Engineer: The target is a bacterial Roadblock/LC7 family protein.

Target sequence: MDPQLTSIIVPSEEIAHIEECLSRLVEDTGSDYALLLDKSGQVISSKGDGDRQDITALGALIAGVFASSREVAKLLRERDFRASFQQGVRENIFIALIEEQWILCIIFNKGTHIGLVKVLTKKATDELAAVLERVRQQHKARDEVLGSAFRTSMEDTIDLLFRD

Starting binder: SISFKEILDVALEVAKQVVKNVIKNDKEQAEFFKKVDLSDKDNPEFKLALELVFEYYLKKLLEKGIITKKEANKFLKELYDELYN

The predicted pose of the binder on its target:
């Protein structure tokens, strides 16, 4: 994976698995919304009730909240908090980290108990971790078969397109 | 603005050139690409080469400000749909 592209490319088949997973989570918890984000705050997939035109901004802000919570964790000698809960008057947000790379966020109201969210989110994070591992293996296999000679020739060829 | 088709066409041509070059100049890569017919875009080894070339080209377009990060991610999704659907 090229380190300057921070997002892992997710094949369309795996996107469908993610969408099914998020749909089940929302349905089974009765929650309002679920988002899967990468660490930069880019939305990989979302499912939920209603129109949300601010989904990109919401993702970025949630990723920022999580990043700040990591700094608190460091002061407490924790590597990461595995989960975070934000309780509001109308809405609650439960945030869970997946394999140090993806962030799952569940938005729910008082009609859904946090205990149910925790249990079903654990199931969802296990499924999503399996998806992430499959994607990582696909990228690793590609990088292993295309050696440095290919990369050097590719970079030289493309870089020439931009020199003049 | 640049379209997905324009980016794909450049990446296809570059991938063909790079495959031809490494076949001549690297024994391990020559063996990996031994069975590649460059007129056959469904070849699995060529698809891998095309993916890497496309990703690097998007990186350069992004660095030059020709596309946005949002557009780059959209184009990557379109590539995967094209190759695997």
């Amino acid at each position: 994976m090229d380190p300057q592209l921070t997002s892992i490319i997710v094949p369309s088949e795996e996107i469908a698995h993610i969408e099914e997973c998020l749909s089940r989570l929302v349905e089974d918890t009765g929650s309002d919304y679920a988002l899967l984000l990468d660490k930069s705050g880019q939305v990989i997939s979302s499912k939920g009730d209603g129109d949300r035109q601010d989904i990109t901004a919401l993702g970025a802000l949630i990723a920022g909240v999580f990043a700040s919570s990591r700094e608190v964790a460091k002061l407490l000698r924790e590597r990461d908090f595995r989960a975070s809960f934000q309780q509001g008057v109308r809405e609650n947000i439960f945030i869970a980290l997946i394999e140090e790379q993806w962030i799952l966020c569940i938005i729910f109201n008082k009609g859904t108990h946090i205990g149910l969210v925790k249990v079903l989110t654990k199931k969802a994070t296990d499924e999503l971790a399996a998806v992430l591992e499959r994607v990582r293996q696909q990228h690793k296999a590609r990088d292993e078969v295309l050696g440095s000679a290919f990369r050097t020739s590719m970079e030289d060829t493309i870089d020439l397109l931009f020199r003049d | 603005s640049i379209s997905f088709k324009e980016i794909l066409d450049v990446a296809l041509e570059v991938a063909k050139q790079v495959v031809k070059n490494v076949i001549k100049n690297d024994k391990e890569q020559a063996e990996f690409f031994k069975k590649v017919d460059l007129s056959d875009k469904d070849n699995p080894e060529f698809k891998l080469a095309l993916e890497l070339v496309f990703e690097y080209y998007l990186k350069k377009l992004l660095e030059k400000g020709i596309i946005t990060k949002k557009e780059a991610n959209k184009f990557l999704k379109e590539l995967y749909d094209e190759l695997y659907n």

All structures and effects on binding here are computed predictions, not measurements.

The first trial makes binder replacements V22K, Q29L, Y56P and K59L. V22 rests on target A149 and F150, Q29 grazes the target, Y56 lies along target M154, E155, I158 and D159, and K59 pairs with target D2. Do they help or hurt?

Analyst: They are predicted to hurt badly, and no reliable pose emerges. Proline probably disrupts binder helix 3, though its effect is not isolated.

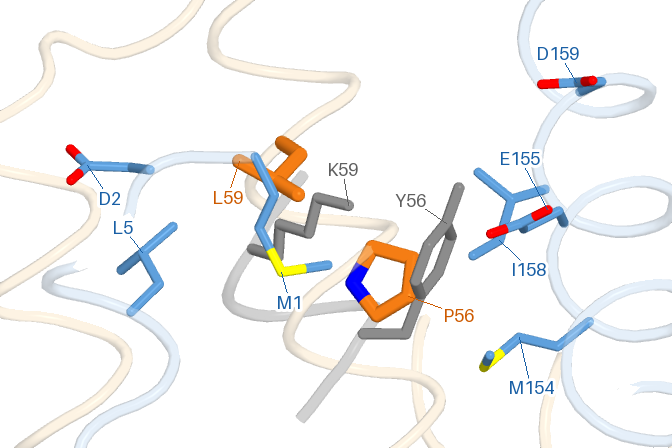
Y56P and K59L near target D2, M154 and D159, with old side chains gray, new ones orange and target residues blue. The close-ups each come from a single predicted structure, whose polar contacts are dashed; some don't hold up in repeat predictions, and the text doesn't count them.

Engineer: Next come V18L and Y56H. V18 touches target F150, S153 and M154, and Y56 hydrogen-bonds to target D159. Is this variant tighter or looser than the start?

Analyst: Looser, by prediction, with its placement uncertain. Leucine may crowd the target helix, or the shorter histidine may fail to replace tyrosine's contacts.

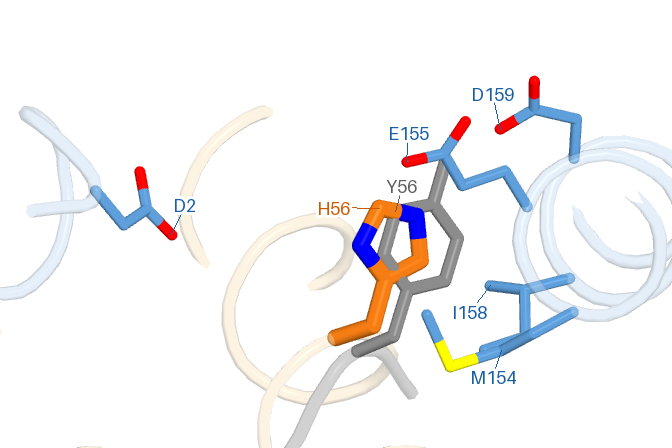
Y56H beside target M154, E155, I158 and D159.

Engineer: Consider V22E, E55F, Y57V and N73L. V22 meets target A149 and F150, E55 forms a salt bridge with target R142, Y57 covers target I158 and F162, and N73 hydrogen-bonds to target Q42. Does the set favour or disfavour binding?

Analyst: It strongly disfavours predicted binding, leaving no dependable pose. A charge against nonpolar residues, lost polar partners and a missing aromatic ring could all contribute.

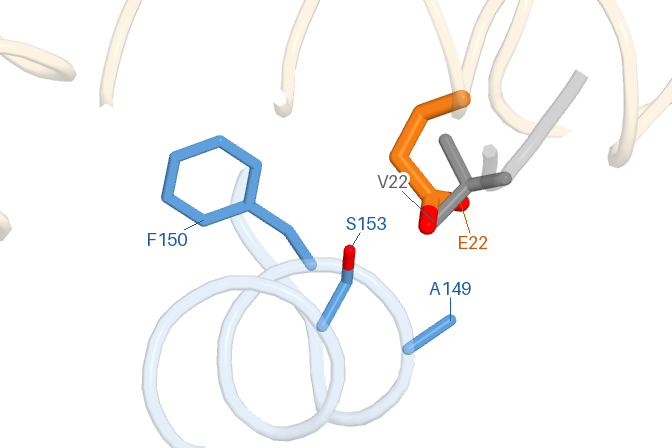
V22E beside target A149, F150 and S153.

Engineer: F33Y and A49M alter two residues touching target F150, with F33 also on target L146. They would impair recognition: true?

Analyst: Not true; recognition is predicted to improve, and this becomes the current lead. Both keep target F150, while Y33 hydrogen-bonds to the backbone of target L146 and M49 reaches that leucine too. The hydroxyl may anchor the ring and the longer methionine may fill space, but neither is tested alone.

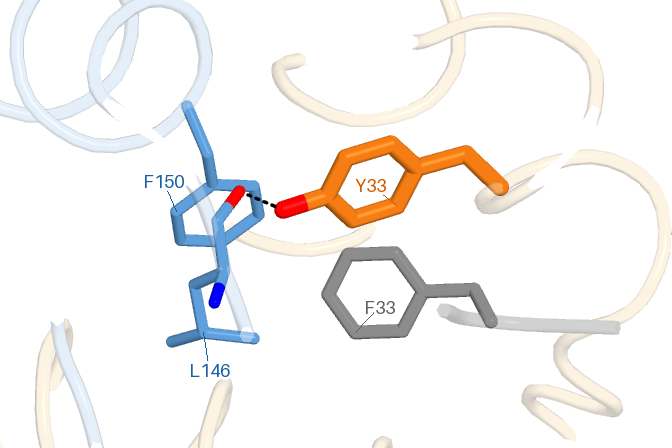
F33Y with target L146 and F150.

Engineer: On that lead, do L48I and E55A help or hurt? L48 sits against target R142, V145 and L146, and E55 touches target I9 while pairing with R142.

Analyst: They hurt predicted binding. I48 keeps the same partners, whereas A55 only grazes target I9. The lost salt bridge is the likelier cause, although isoleucine also suits helices less well.

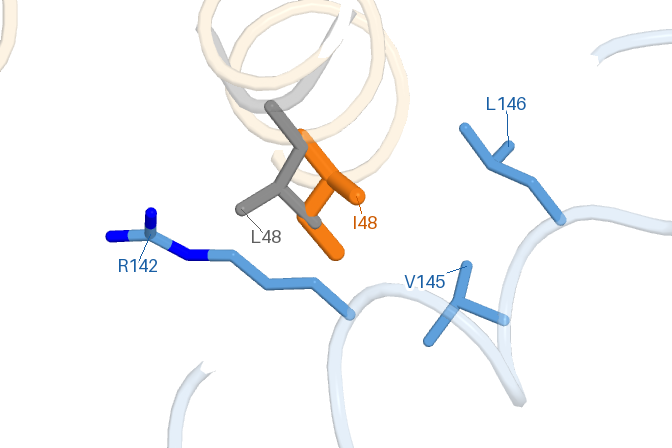
L48I with target R142, V145 and L146.

Engineer: Now V14L, A15V, Y33K and M49L. V14 contacts target T157 and I158, A15 brushes target F150, and Y33 and M49 hold target L146 and F150. Tighter or looser than the current lead?

Analyst: Much looser in the prediction, with no trustworthy pose. Lysine removes a ring from a nonpolar patch, and the bulkier helix 1 residues may not fit.

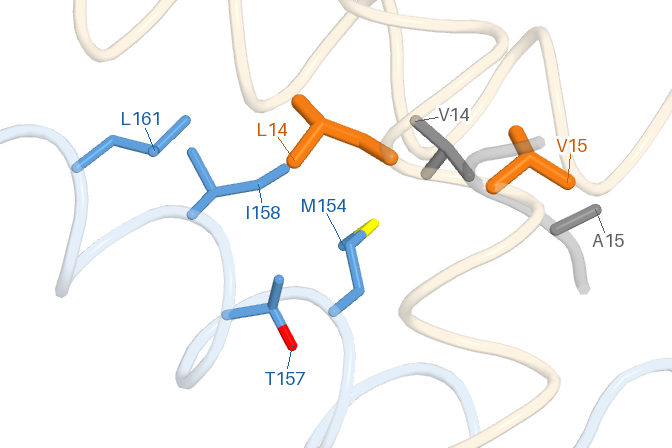
V14L and A15V near target M154, T157, I158 and L161.

Engineer: E55R and Y56F replace the partners of target R142 and D159, respectively. Is binding favoured or disfavoured?

Analyst: Disfavoured, as modelled, and the binder shifts. R55 only skims target M1, L5 and S7. F56 retains target M154, E155 and I158 but has no hydroxyl for D159. Losing both polar links plausibly explains the decline.

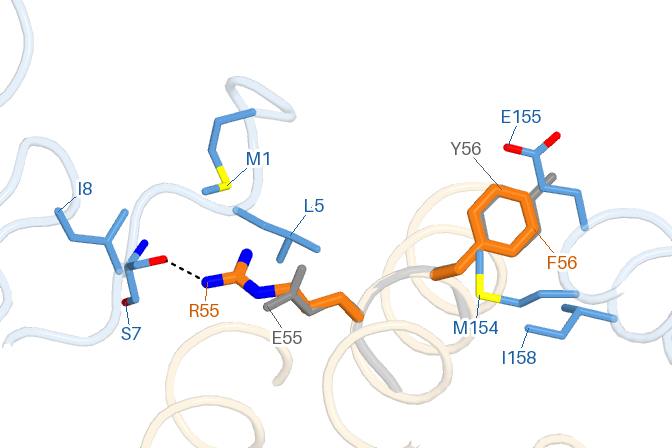
Y56F and E55R near target L5, S7, M154 and I158, with the old binder laid onto the new pose.

Engineer: Take N21P and E63R. N21 hydrogen-bonds to target S153, and E63 hardly reaches target Q4. Is it true that recognition would suffer?

Analyst: True, it is predicted to suffer severely, and the pose is unresolved. Proline gives up the side-chain hydrogen bond and probably distorts helix 1; arginine's share is unknown.

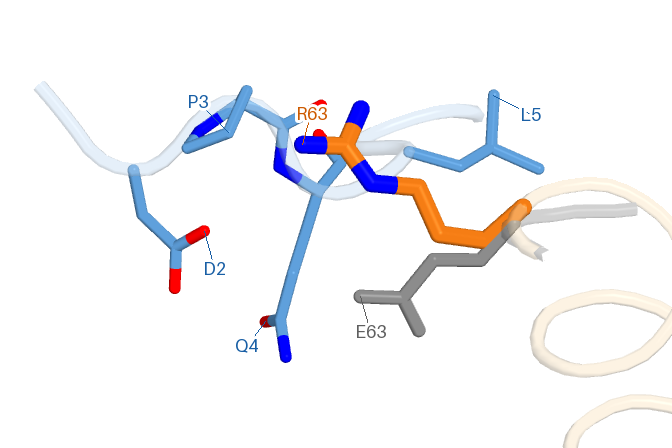
E63R near target D2, Q4 and L5, with the variant laid onto the earlier design's pose.

Engineer: Do Y56D and K77Q help or hurt? Y56 spans the target helix from M154 to D159, while K77 just brushes target S12.

Analyst: They are expected to hurt. Q77 gains a hydrogen bond to target S12, and D56 still touches target M154 and I158, but its charge sits near target E155. Repulsion and the lost tyrosine contacts probably outweigh the gain.

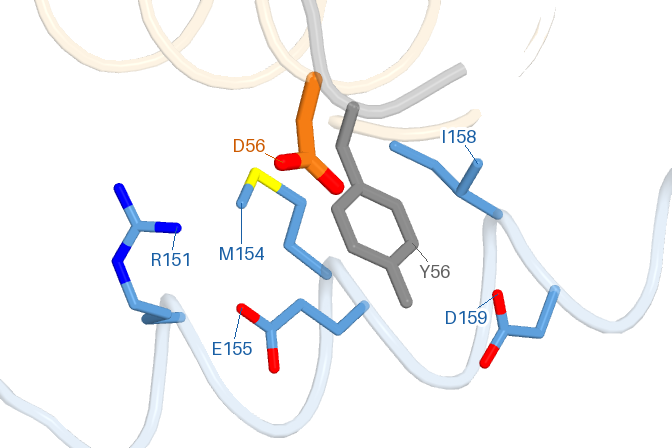
Y56D among target M154, E155, I158 and D159.

Engineer: Next are V14L, V19L, Y57R and L61I. V14 meets target T157 and I158, V19 grazes target F150, and Y57 and L61 lean on target F162. Is the variant tighter or looser?

Analyst: Far looser, by prediction, and it cannot be placed reliably. Arginine may suit the nonpolar surface around target F162 poorly. V14L appears in another steep decline, though again with other replacements.

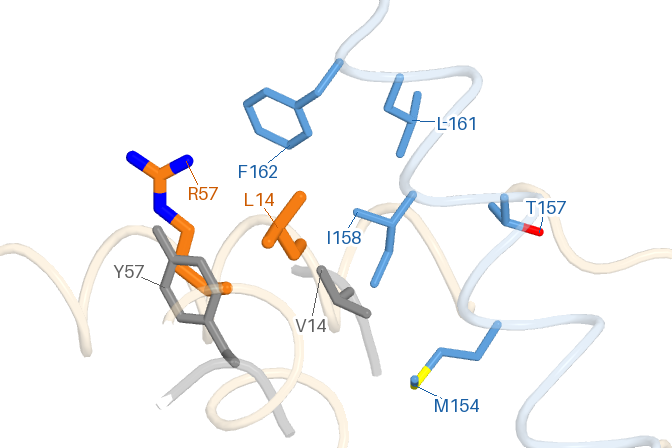
V14L and Y57R near target T157, I158 and F162.

Engineer: What about V18S, K69L, K70M and Y80E? V18 touches target F150, S153 and M154, K69 skims target V43, and K70 and Y80 lack stable contacts in the current lead. Do they favour binding or disfavour it?

Analyst: They strongly favour predicted binding, and all are carried forward. S18 keeps its neighbours and hydrogen-bonds to the backbone of target M154. L69 nestles against target I9, Q42 and I44, its backbone bonding to Q42, and M70 meets target V43. E80 rests on target P11 and hydrogen-bonds to target S12. Helix 4 seems to gain a better grip, with nonpolar side chains on the strand and a polar one near the serine, but the credit is shared.

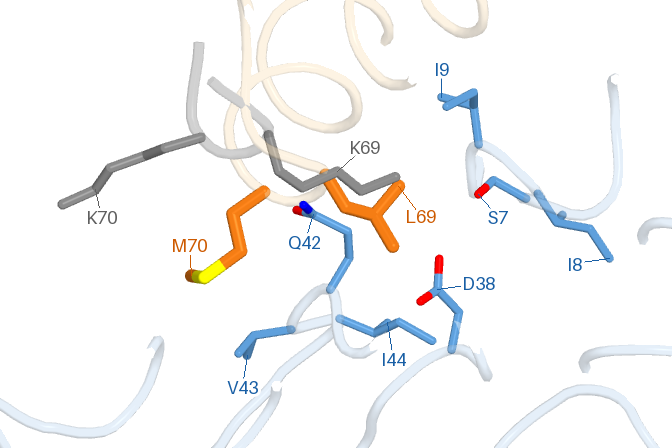
K69L and K70M beside target I9, Q42, V43 and I44.

Engineer: That lead now receives A15S, N21T, Y33K and L62H. A15 brushes target F150, N21 bonds to target S153, Y33 holds target L146 and F150, and L62 touches target Q42. Recognition would be impaired: true?

Analyst: True, heavily so in the prediction. S15 and H62 keep similar contacts, but T21 loses its hydrogen bond and K33 finds no lasting partner. Those losses are the likeliest causes.

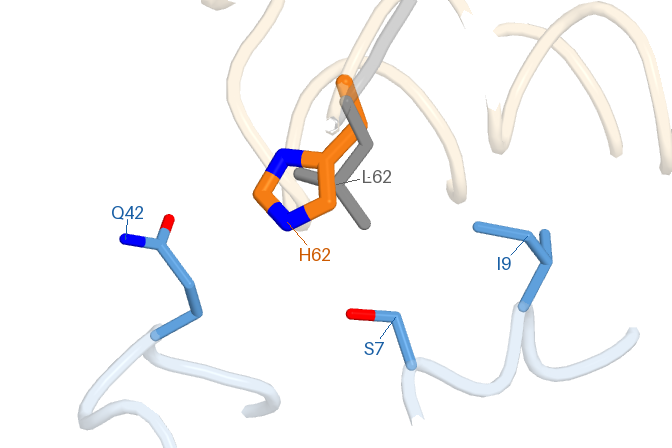
L62H near target S7, I9 and Q42.

Engineer: Do V14I, V19W, E55Y and E63H help or hurt? V14 contacts target M154, T157 and I158, V19 now meets target F150, E55 links target H139 and R142, and E63 grazes target Q4.

Analyst: They hurt modelled binding despite new contacts. I14 adds target L161, Y55 bonds to the backbone of target I9, and H63 bonds to target D2. However, the salt bridge disappears, W19 scarcely reaches target F150, and other packing on target L146 and F150 is lost. Gains at the edge apparently cannot repay losses at the centre.

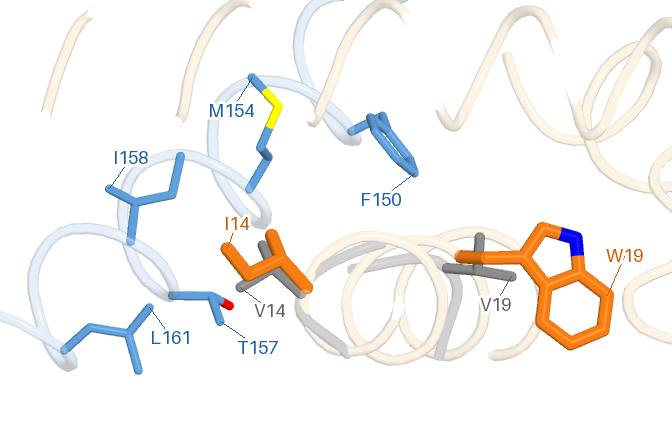
V14I and V19W near target F150, M154, I158 and L161.

Engineer: Then Q29E and L52A. Q29 lies on target G147 and A149, and L52 on target R142, L146, F150, R151 and M154. Tighter or looser?

Analyst: Neither; predicted affinity roughly matches the current lead, which stays. E29 adds hydrogen bonds to the backbone of target S148, A149 and F150, while A52 keeps only target R142 and M154. An acidic side chain suits the exposed amides at a helix's start, so a gain may offset a loss.

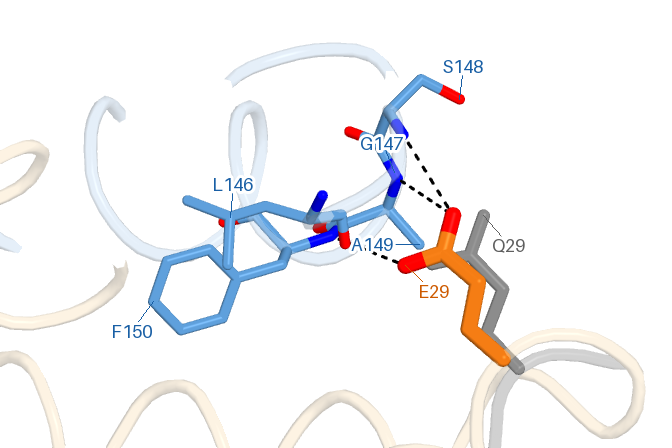
Q29E beside target G147, S148, A149 and F150.

Engineer: Do K60V and E63A favour or disfavour binding? K60 touches target I158 and F162 and pairs with target D159, while E63 skims target Q4.

Analyst: Neither, as computed, so the lead is unchanged. V60 keeps the nonpolar contacts and adds target L5, and A63 remains peripheral. This salt bridge seems dispensable, or its loss is compensated.

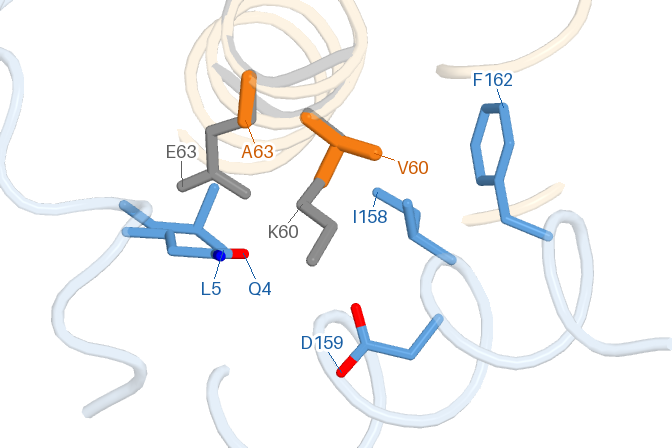
K60V and E63A near target L5, I158, D159 and F162.

Engineer: Consider L48K, L58V, L61R and L62K. L48 covers target R142, V145 and L146, and the other leucines touch target I9, F162 and Q42, respectively. Is it true that these would impair recognition?

Analyst: True, the predicted loss is large. K62 gains a salt bridge to target D38 and R61 still meets target F162, but K48 and V58 largely disengage, and some helix 4 contacts vanish. Lost nonpolar packing, plus a lysine near target R142, probably dominates.

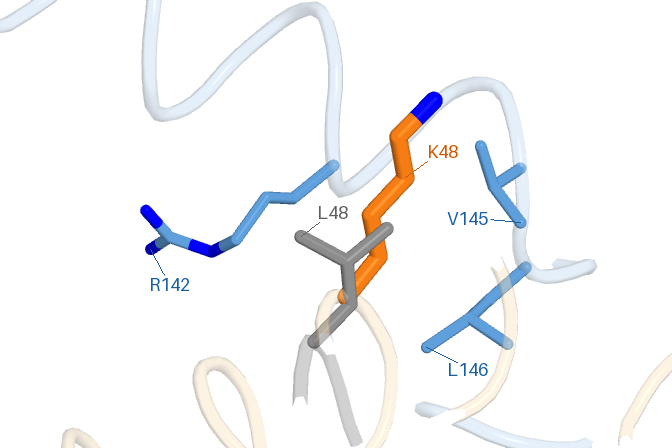
L48K with target R142, V145 and L146.

Engineer: Which design comes out best overall?

Analyst: The one carrying V18S, F33Y, A49M, K69L, K70M and Y80E. It is predicted to bind far better than the start, with a confidently modelled interface.

Final binder: SISFKEILDVALEVAKQSVKNVIKNDKEQAEFYKKVDLSDKDNPEFKLMLELVFEYYLKKLLEKGIITLMEANKFLKELEDELYN

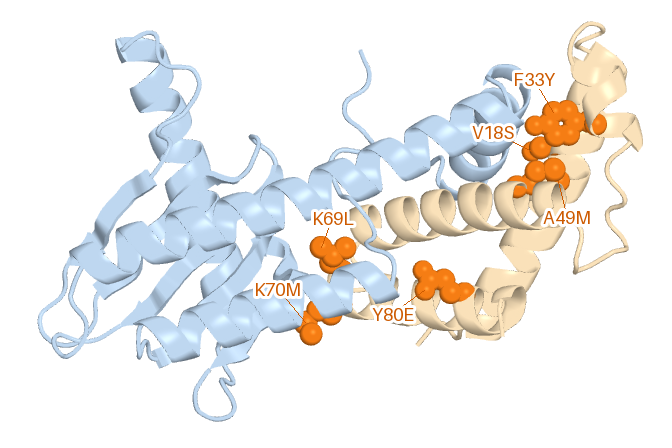
The final complex, with the target pale blue, the binder pale orange and side chains that differ from the start as orange spheres.

Engineer: What does this target want from a binder?

Analyst: The predictions favour a nonpolar face along target L146, F150, M154, I158 and F162. Binder V14, V22, L48, M49, V53 and L61 supply nonpolar packing, with aromatic rings at Y33, Y56 and Y57. They also favour nonpolar L69 and M70 on the target's Q42 to I44 strand.

Polar side chains appear useful where they have a partner: binder S18 and Y33 with the target backbone, N21 with target S153, E55 with target R142 and H139, Y56 with target D159, and E80 with target S12. Every variant replacing E55 or Y56 fares worse, though always alongside other changes, whereas the pairs at binder positions 29 and 52, and 60 and 63, are tolerated.

The predictions argue against prolines within the helices, new charges on the nonpolar face, extra bulk at binder positions 14 and 19, and trading central packing for contacts at the rim.